Biochemist: Which surface does this nanobody cover on its target, an HTH marR-type domain-containing protein from Microbacterium?

Structural biologist: A largely helical face, where hydrophobic side chains lie among polar and charged ones, plus a neighbouring loop and strand. Every structure and binding outcome here is a computed prediction, not a measurement.

Biochemist: The target sequence is: MPEPDRPEGGLGDAVRGLQDAMHGATIAIARAMGLNATDASALEHISYAQGQIGPTELGARLGISASSATEVVQRLVDSGHLERHRDERDRRRYVLVPTGAATDEVRTHLIPLRQRLDELEASFTASERTAIARYLCGAADVFRDATRNAPER

The starting nanobody is: QVQLQESGGGSVQAGGSLKLSCAASGRTSGIYSIGWFRQAPGQDREFVATINSDDVTDYADSVKGRFTISRDNAKNTGYLQMNSLKPEDTAVYYCAATENPLGLPFLNLYYWGQGTQVTVSS

Predicted structure:
Amino acid sequence: MPEPDRPEGGLGDAVRGLQDAMHGATIAIARAMGLNATDASALEHISYAQGQIGPTELGARLGISASSATEVVQRLVDSGHLERHRDERDRRRYVLVPTGAATDEVRTHLIPLRQRLDELEASFTASERTAIARYLCGAADVFRDATRNAPER
Amino acid sequence: QVQLQESGGGSVQAGGSLKLSCAASGRTSGIYSIGWFRQAPGQDREFVATINSDDVTDYADSVKGRFTISRDNAKNTGYLQMNSLKPEDTAVYYCAATENPLGLPFLNLYYWGQGTQVTVSS
């Protein structure tokens, strides 16, 4: 039964709370779109690869077999989230592209959140927004530095 | 919304060069990747090149060594330098961009330009 280490007035507690809330929102939106966790993770990896990812590589990134990754892709194609296109060099290989319908569905969930966040941001002065941005950007740099140093160990 | 406008297409002799531009306008702060696709008549749209916000690039094998993708974040513009062009490179070239406006996994918006024609004569 751990108690969180939360310094009083610390910005780190706010960041952790935001991260938890963002994670919860992601799960809830995936559920509303009929996606399980593996489906949502697959879509994210396909997005970062700009569709240049086949079942073997996708499986490795998801921690599942290539055959299971193929089933995930087929489910996403069948449900209208992805299209498969043939690779120019090898007609047995595919490039995965999100559909227009899937993008429109994502937009329906994002627009209301973006609007509410825009209203929240507008409630701050320009000076306050600058200070908030400075903290968030600095924190992001701290995490990027940690990632850059990890391969040397 | 993000709007993408391609430019720099045209006609060139085989062995020549062209540089395509993709200017993004609108609410562009969340764009984290820009890419190029192409489509020849009667064929599927195919991947050409992509560059992400960390400047990691990827290329279709058919263009490696001849094409170079780059971007200028200050101008919200991506570029595709196409050298040693071949008649097989003839196609409509489409810019694509990926935006993650809220930082939530998988909740990305995808944008396409209208396309710009590249014609390579033998």

Numbering runs sequentially along each chain, with no antibody scheme. Each mutant is compared with the parent sequence, meaning the best design so far. How does L104F/Y111W rate: better, worse or equivalent?

Structural biologist: Worse, by prediction. In the binder's CDR3, Leu104 rests against target Met22, while Tyr111 only grazes target Arg107. The larger rings may be hard to accommodate, but the mutant has no reliable placement to show that.

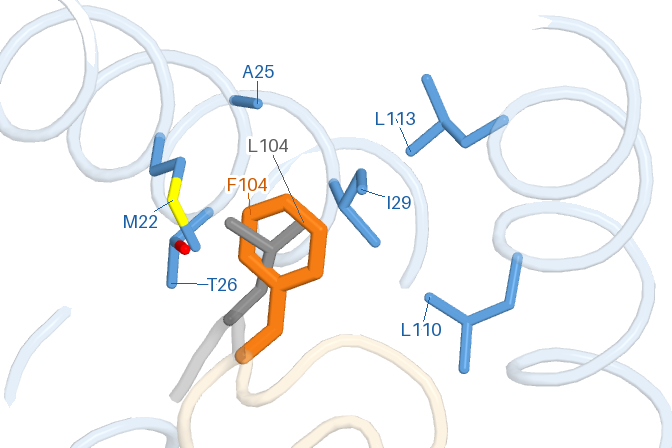
L104F near target Met22, Thr26 and Ile29, with the old side chain gray, the new one orange and target residues blue. Only one of the repeated predictions is pictured each time, with dashes for its possible hydrogen bonds; the text counts only contacts that most of the models share.

Biochemist: If the binder carried S33A/P101I/F106Y, would binding get stronger?

Structural biologist: No, it is predicted to weaken greatly, with no dependable pose. Binder Phe106 nestles among target Thr26, Ala30, Leu35, Ala40, Leu43 and Glu44, a mostly nonpolar pocket that may not suit a hydroxyl. But the mutant also removes Ser33's hydrogen bond to target Gln50 and replaces Pro101, which lies against target Leu110 and Arg114.

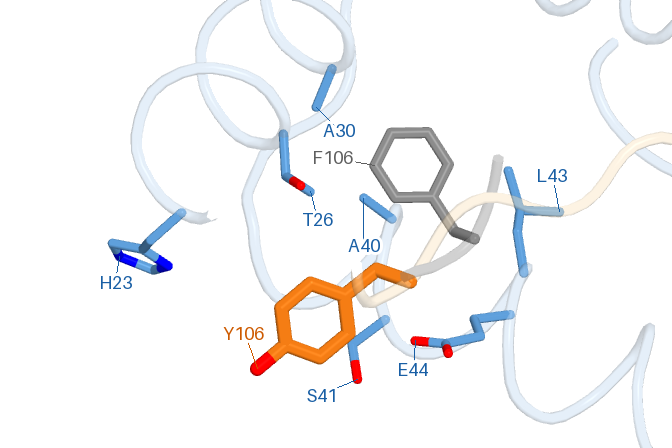
F106Y among target Thr26, Ala30, Ala40, Leu43 and Glu44.

Biochemist: True or false: R27K/D58E/L102M binds less tightly than the parent sequence.

Structural biologist: False; predicted binding is roughly equal. Lys27 in CDR1 lacks the arginine's salt bridge to target Asp118, and Glu58 in CDR2 makes no lasting contact. Met102 keeps target Leu110 and Arg114 and trades Leu113 for Leu117, so another flexible hydrophobe seems acceptable there. The parent sequence stays.

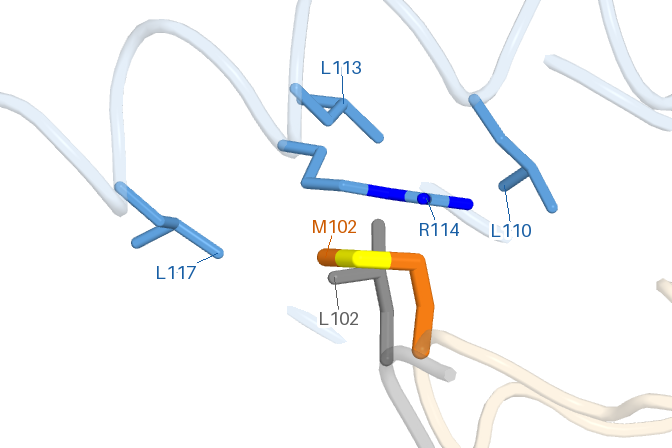
L102M beside target Leu110, Leu113, Arg114 and Leu117.

Biochemist: What is the verdict on P105A/L107P/Y111L?

Structural biologist: A far worse predicted binder, with its placement uncertain. Binder Pro105 normally touches target Thr26 and Glu44, and Leu107 sits against target Ile29, Val106 and Leu110. Moving a proline along CDR3 could reshape the loop while sacrificing that hydrophobic contact.

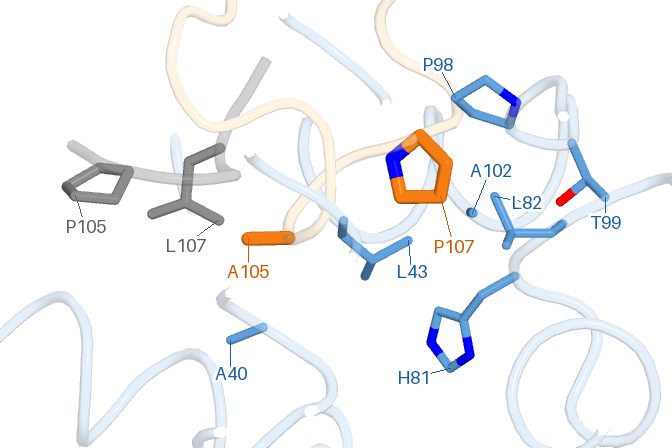
L107P and P105A overlaid on the parent's pose, with target Ala40, Leu43 and Pro98.

Biochemist: Would V56S/N108F/Y110F strengthen binding?

Structural biologist: No, it should stay about the same in the model, so nothing carries forward. Binder Asn108 hydrogen-bonds to target Glu44 and Ser47; phenylalanine instead leans on Ser47, perhaps an even exchange. Phe110 keeps the tyrosine's contact with target Pro98, and binder position 56 has no steady partner either way.

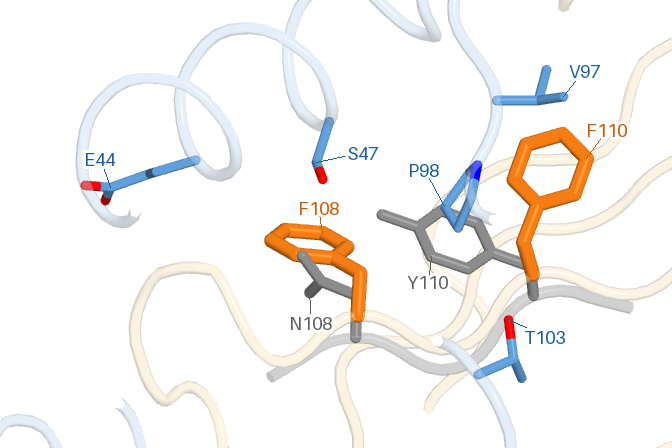
Y110F and N108F near target Glu44, Ser47 and Pro98.

Biochemist: True or false: R27I/F106K loosens binding.

Structural biologist: True, it is predicted to bind far less tightly, and no trustworthy pose emerges. Lysine would bring a charge into the greasy pocket that holds binder Phe106, a likely penalty. Ile27 also cannot form the salt bridge to target Asp118.

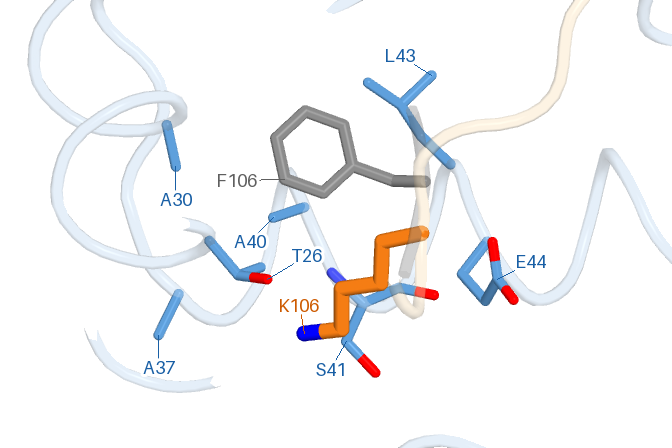
F106K overlaid on the parent's pose, near target Thr26, Ala30, Ala40 and Leu43.

Biochemist: Is T98I/N108P/Y110F better, worse or equivalent?

Structural biologist: Much worse in the prediction, with no clear docking position. Binder Thr98 only skims target Ser47 and Gln50, and Phe110 appears in an earlier neutral mutant. I suspect Pro108, which forfeits the asparagine's hydrogen bonds and constrains the CDR3 backbone, though it isn't isolated.

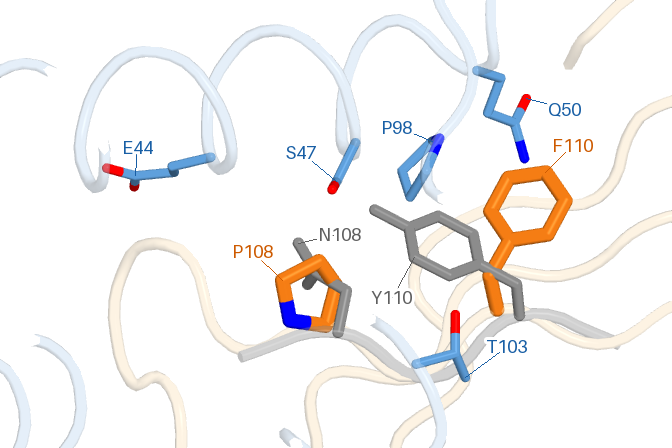
Y110F and N108P with target Glu44, Ser47 and Pro98.

Biochemist: With L102I/L104R/L109V, would the binder hold more tightly?

Structural biologist: No, predicted binding falls sharply and the pose becomes unreliable. All three binder leucines touch target helices: Leu102 at Leu110, Leu113 and Arg114, Leu104 at Met22, and Leu109 at Arg107 and Leu110. Altered branching, shorter reach and a new charge could each disturb that fit.

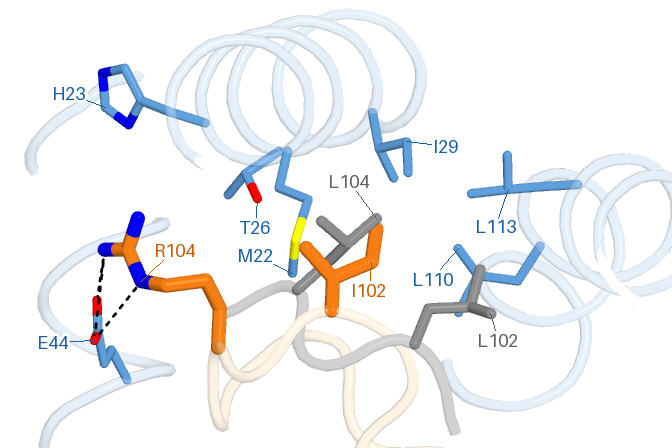
L102I and L104R near target Met22, Leu110 and Leu113.

Biochemist: True or false: T50Q/D58Y/L109I weakens binding.

Structural biologist: False; it is predicted to bind more tightly and becomes the parent sequence. In CDR2, Tyr58 lies against target Gln52, which the aspartate hardly reaches. The binder's new Gln50 hydrogen-bonds to target Gln52 and the backbone of target Gln50. Ile109 keeps target Arg107, exchanging Leu110 for Thr103, and the framework picks up target His85. Broader coverage may explain the gain.

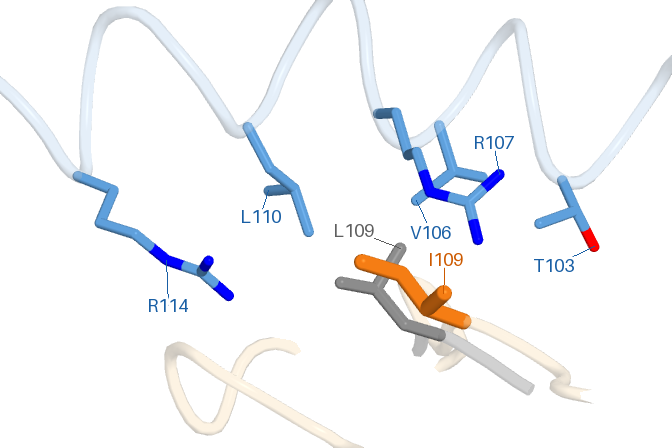
L109I beside target Thr103, Val106, Arg107 and Leu110.

Biochemist: How does R27E/L107K/Y111R compare?

Structural biologist: Far worse, as modelled, and without a credible pose. Binder Glu27 would face target Asp118 with a like charge, Lys107 would put a charge against target Ile29, Val106 and Leu110, and Arg111 would lie near target Arg107. Any could contribute.

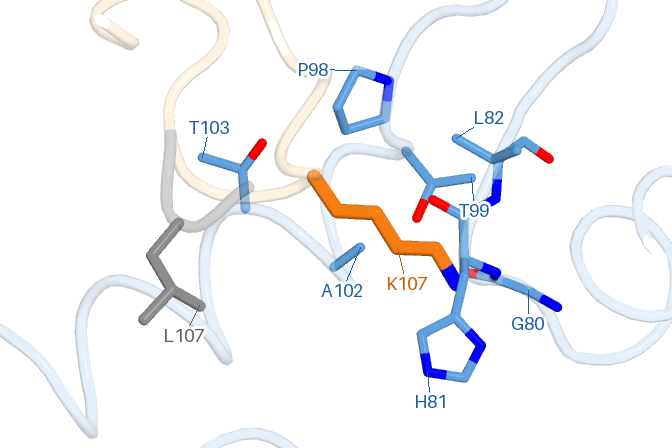
L107K overlaid on the parent's pose, with target Leu82, Pro98 and Thr103.

Biochemist: If it carried Q50T/D54E/T98L, would binding improve?

Structural biologist: Yes, predicted binding gets stronger, and all three swaps carry forward. Leu98 in CDR3 reaches target Ser47, where threonine has no steady contact. The restored binder Thr50 hydrogen-bonds to target Gln50, as do the backbones of binder Ile51 and Asn52, while Glu54 has no stable partner. So the earlier gain apparently doesn't require glutamine at binder position 50.

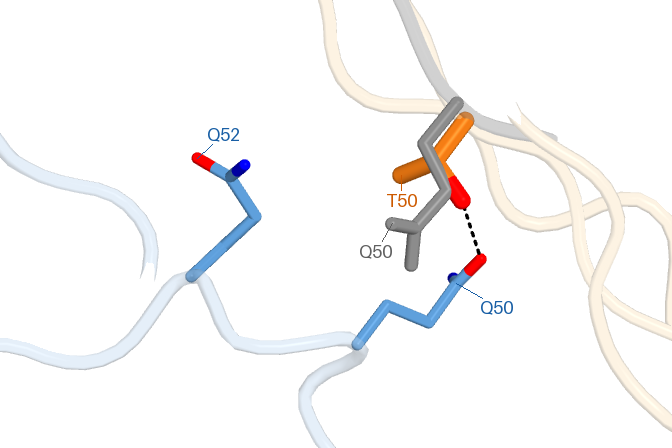
Q50T next to target Gln50 and Gln52.

Biochemist: True or false: L104R/P105V/L107F binds less tightly than this parent sequence.

Structural biologist: True, far less tightly by prediction, and the pose shifts. Binder Arg104 leaves target Met22 for Thr26 and a salt bridge with Glu44. Val105 reaches target Ser47 and Tyr48, while Phe107 gains target Thr26 but loses Leu110. Binder Phe37 also loses target His85. The new contacts apparently cannot make up for the displaced fit.

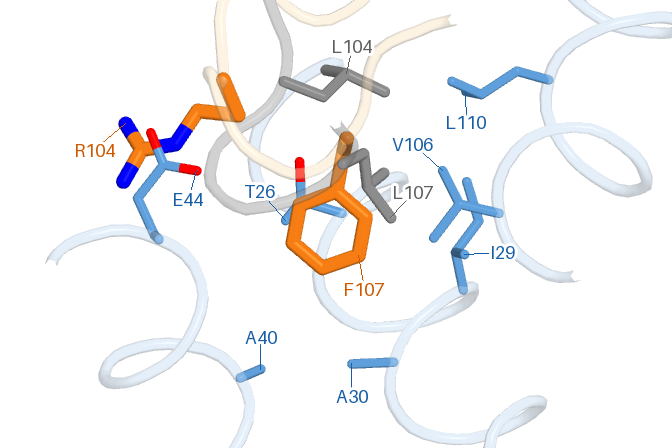
L107F and L104R among target Thr26, Ile29, Glu44 and Val106.

Biochemist: Where does Y58D/L98T/Y110H land?

Structural biologist: It is a worse predicted binder. Asp58 forms a salt bridge with target Arg93 but gives up the tyrosine's packing against target Gln50 and Gln52. Thr98 loses target Ser47. His110 keeps target Pro98 but loses Val97 and a backbone hydrogen bond to Thr103. Together, that suggests the packing is worth more than the added charge pair.

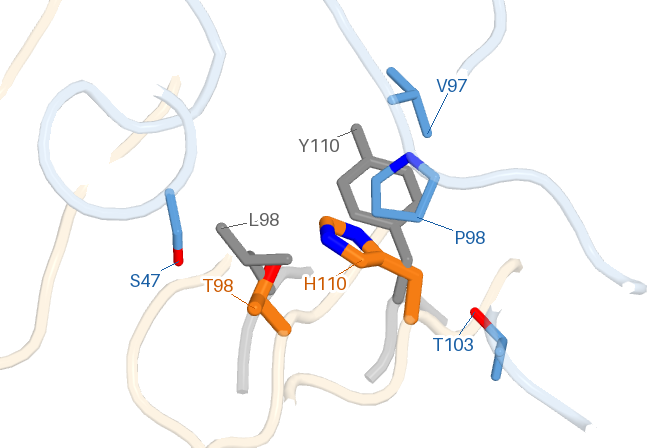
Y110H and L98T near target Ser47, Val97, Pro98 and Thr103.

Biochemist: Would Y58R/P105A/Y111W make binding stronger?

Structural biologist: No, it would weaken greatly, according to the model. Binder Arg58 merely brushes target Ala49 and Gln52, and Ala105 hardly meets target Thr26 and Glu44. Trp111 does settle against target Arg107, but that seems poor compensation for loosening both CDR2 and the middle of CDR3.

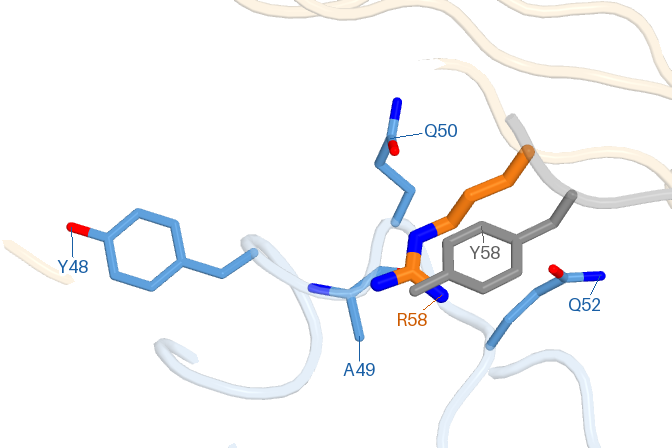
Y58R near target Tyr48, Ala49, Gln50 and Gln52.

Biochemist: True or false: I51G/Y110L/Y111V reduces affinity.

Structural biologist: True, predicted affinity drops steeply, with no convincing placement. Binder Ile51 hydrogen-bonds to target Gln50 through its backbone, which glycine might make too flexible. Leu110 removes the binder's ring from target Val97 and Pro98, while binder position 111 has little contact to lose.

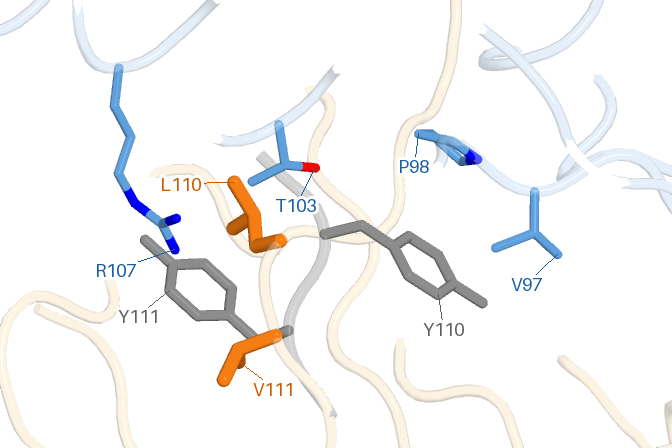
Y110L and Y111V overlaid on the parent's pose, near target Val97, Pro98 and Arg107.

Biochemist: What about G103A/P105H: better, worse or equivalent?

Structural biologist: Far worse in the model, and the pose is unresolved. Binder Gly103 scarcely meets target Met22, and Pro105 touches target Glu44, so contacts alone explain little. Glycine's backbone freedom and proline's rigidity may both help shape this stretch of CDR3.

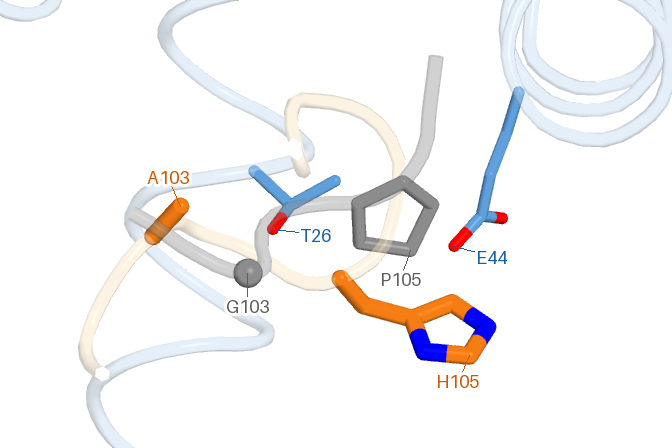
P105H and G103A near target Thr26 and Glu44.

Biochemist: If the binder had T50W/L107R, would it bind more strongly?

Structural biologist: No, it is expected to bind much more weakly, with no secure pose. Tryptophan may crowd target Gln50, which hydrogen-bonds to binder Thr50. Arginine at binder position 107 would bring a charge to the hydrophobic patch of target Ile29, Val106 and Leu110.

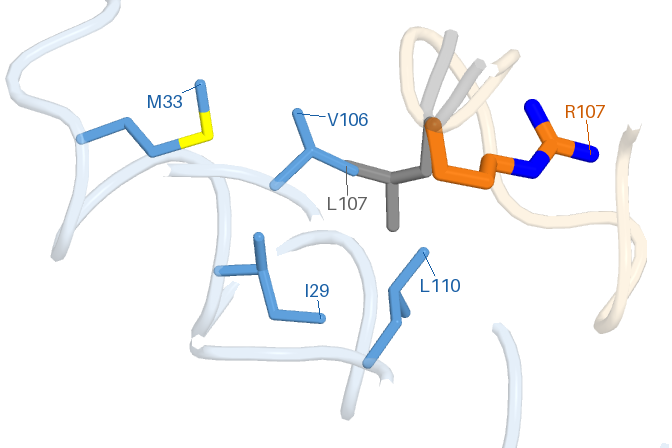
L107R among target Ile29, Met33, Val106 and Leu110.

Biochemist: True or false: N108F/Y111I binds less tightly than the parent sequence.

Structural biologist: False; it is predicted to bind more tightly, and both swaps are kept. Binder Phe108 trades a hydrogen bond to target Ser47 for packing against Ser47 and Tyr48. Ile111, like the tyrosine, only grazes target Arg107. Binder Leu98 gains target Pro98, and Ile109 gains target Val106. N108F also appears in an earlier neutral mutant, so any benefit may depend on its companions.

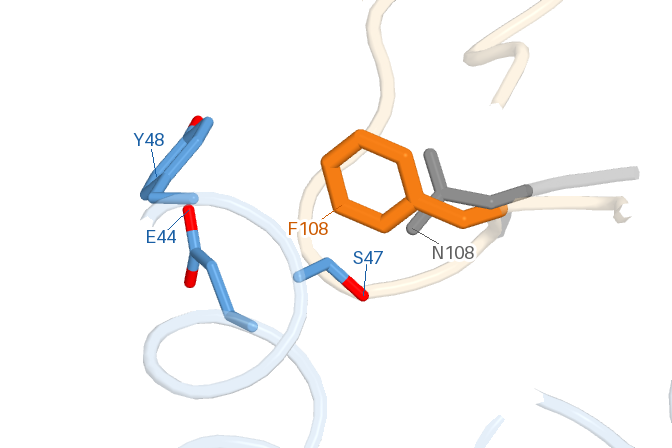
N108F beside target Glu44, Ser47 and Tyr48.

Biochemist: Which design is best overall?

Structural biologist: That last mutant, carrying D54E/D58Y/T98L/N108F/L109I/Y111I relative to the start. Its predicted binding is far better than the starting nanobody's, and its interface is modelled with confidence.

Its sequence is: QVQLQESGGGSVQAGGSLKLSCAASGRTSGIYSIGWFRQAPGQDREFVATINSEDVTYYADSVKGRFTISRDNAKNTGYLQMNSLKPEDTAVYYCAALENPLGLPFLFIYIWGQGTQVTVSS

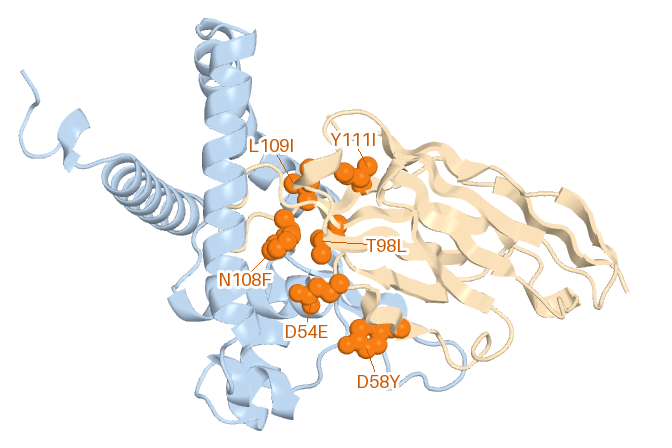
The whole final complex, with the target pale blue, the binder pale orange and side chains that differ from the start as orange spheres.

Biochemist: So what does this target want from a binder?

Structural biologist: The predictions favor a hydrophobic CDR3 spread across the helices. That means binder Phe106 in the pocket around target Ala30, Leu35 and Leu43, Leu107 against target Ile29, Val106 and Leu110, Leu104 at target Met22, and leucine or methionine at position 102. Around that core, they favor binder Leu98 and Phe108 near target Ser47, Ile109 along the helix bearing target Arg107, and tyrosine or phenylalanine at position 110 over target Pro98.

At the polar edge, they favor binder Thr50 and the CDR2 backbone hydrogen-bonding to target Gln50, with Tyr58 lying against target Gln50 and Gln52.

They disfavor mutants that put charges at binder positions 104, 106 or 107, replace Gly103 or Pro105, or add prolines to CDR3, even when a new salt bridge forms. Since the swaps always come in groups, these preferences for individual positions remain inferences.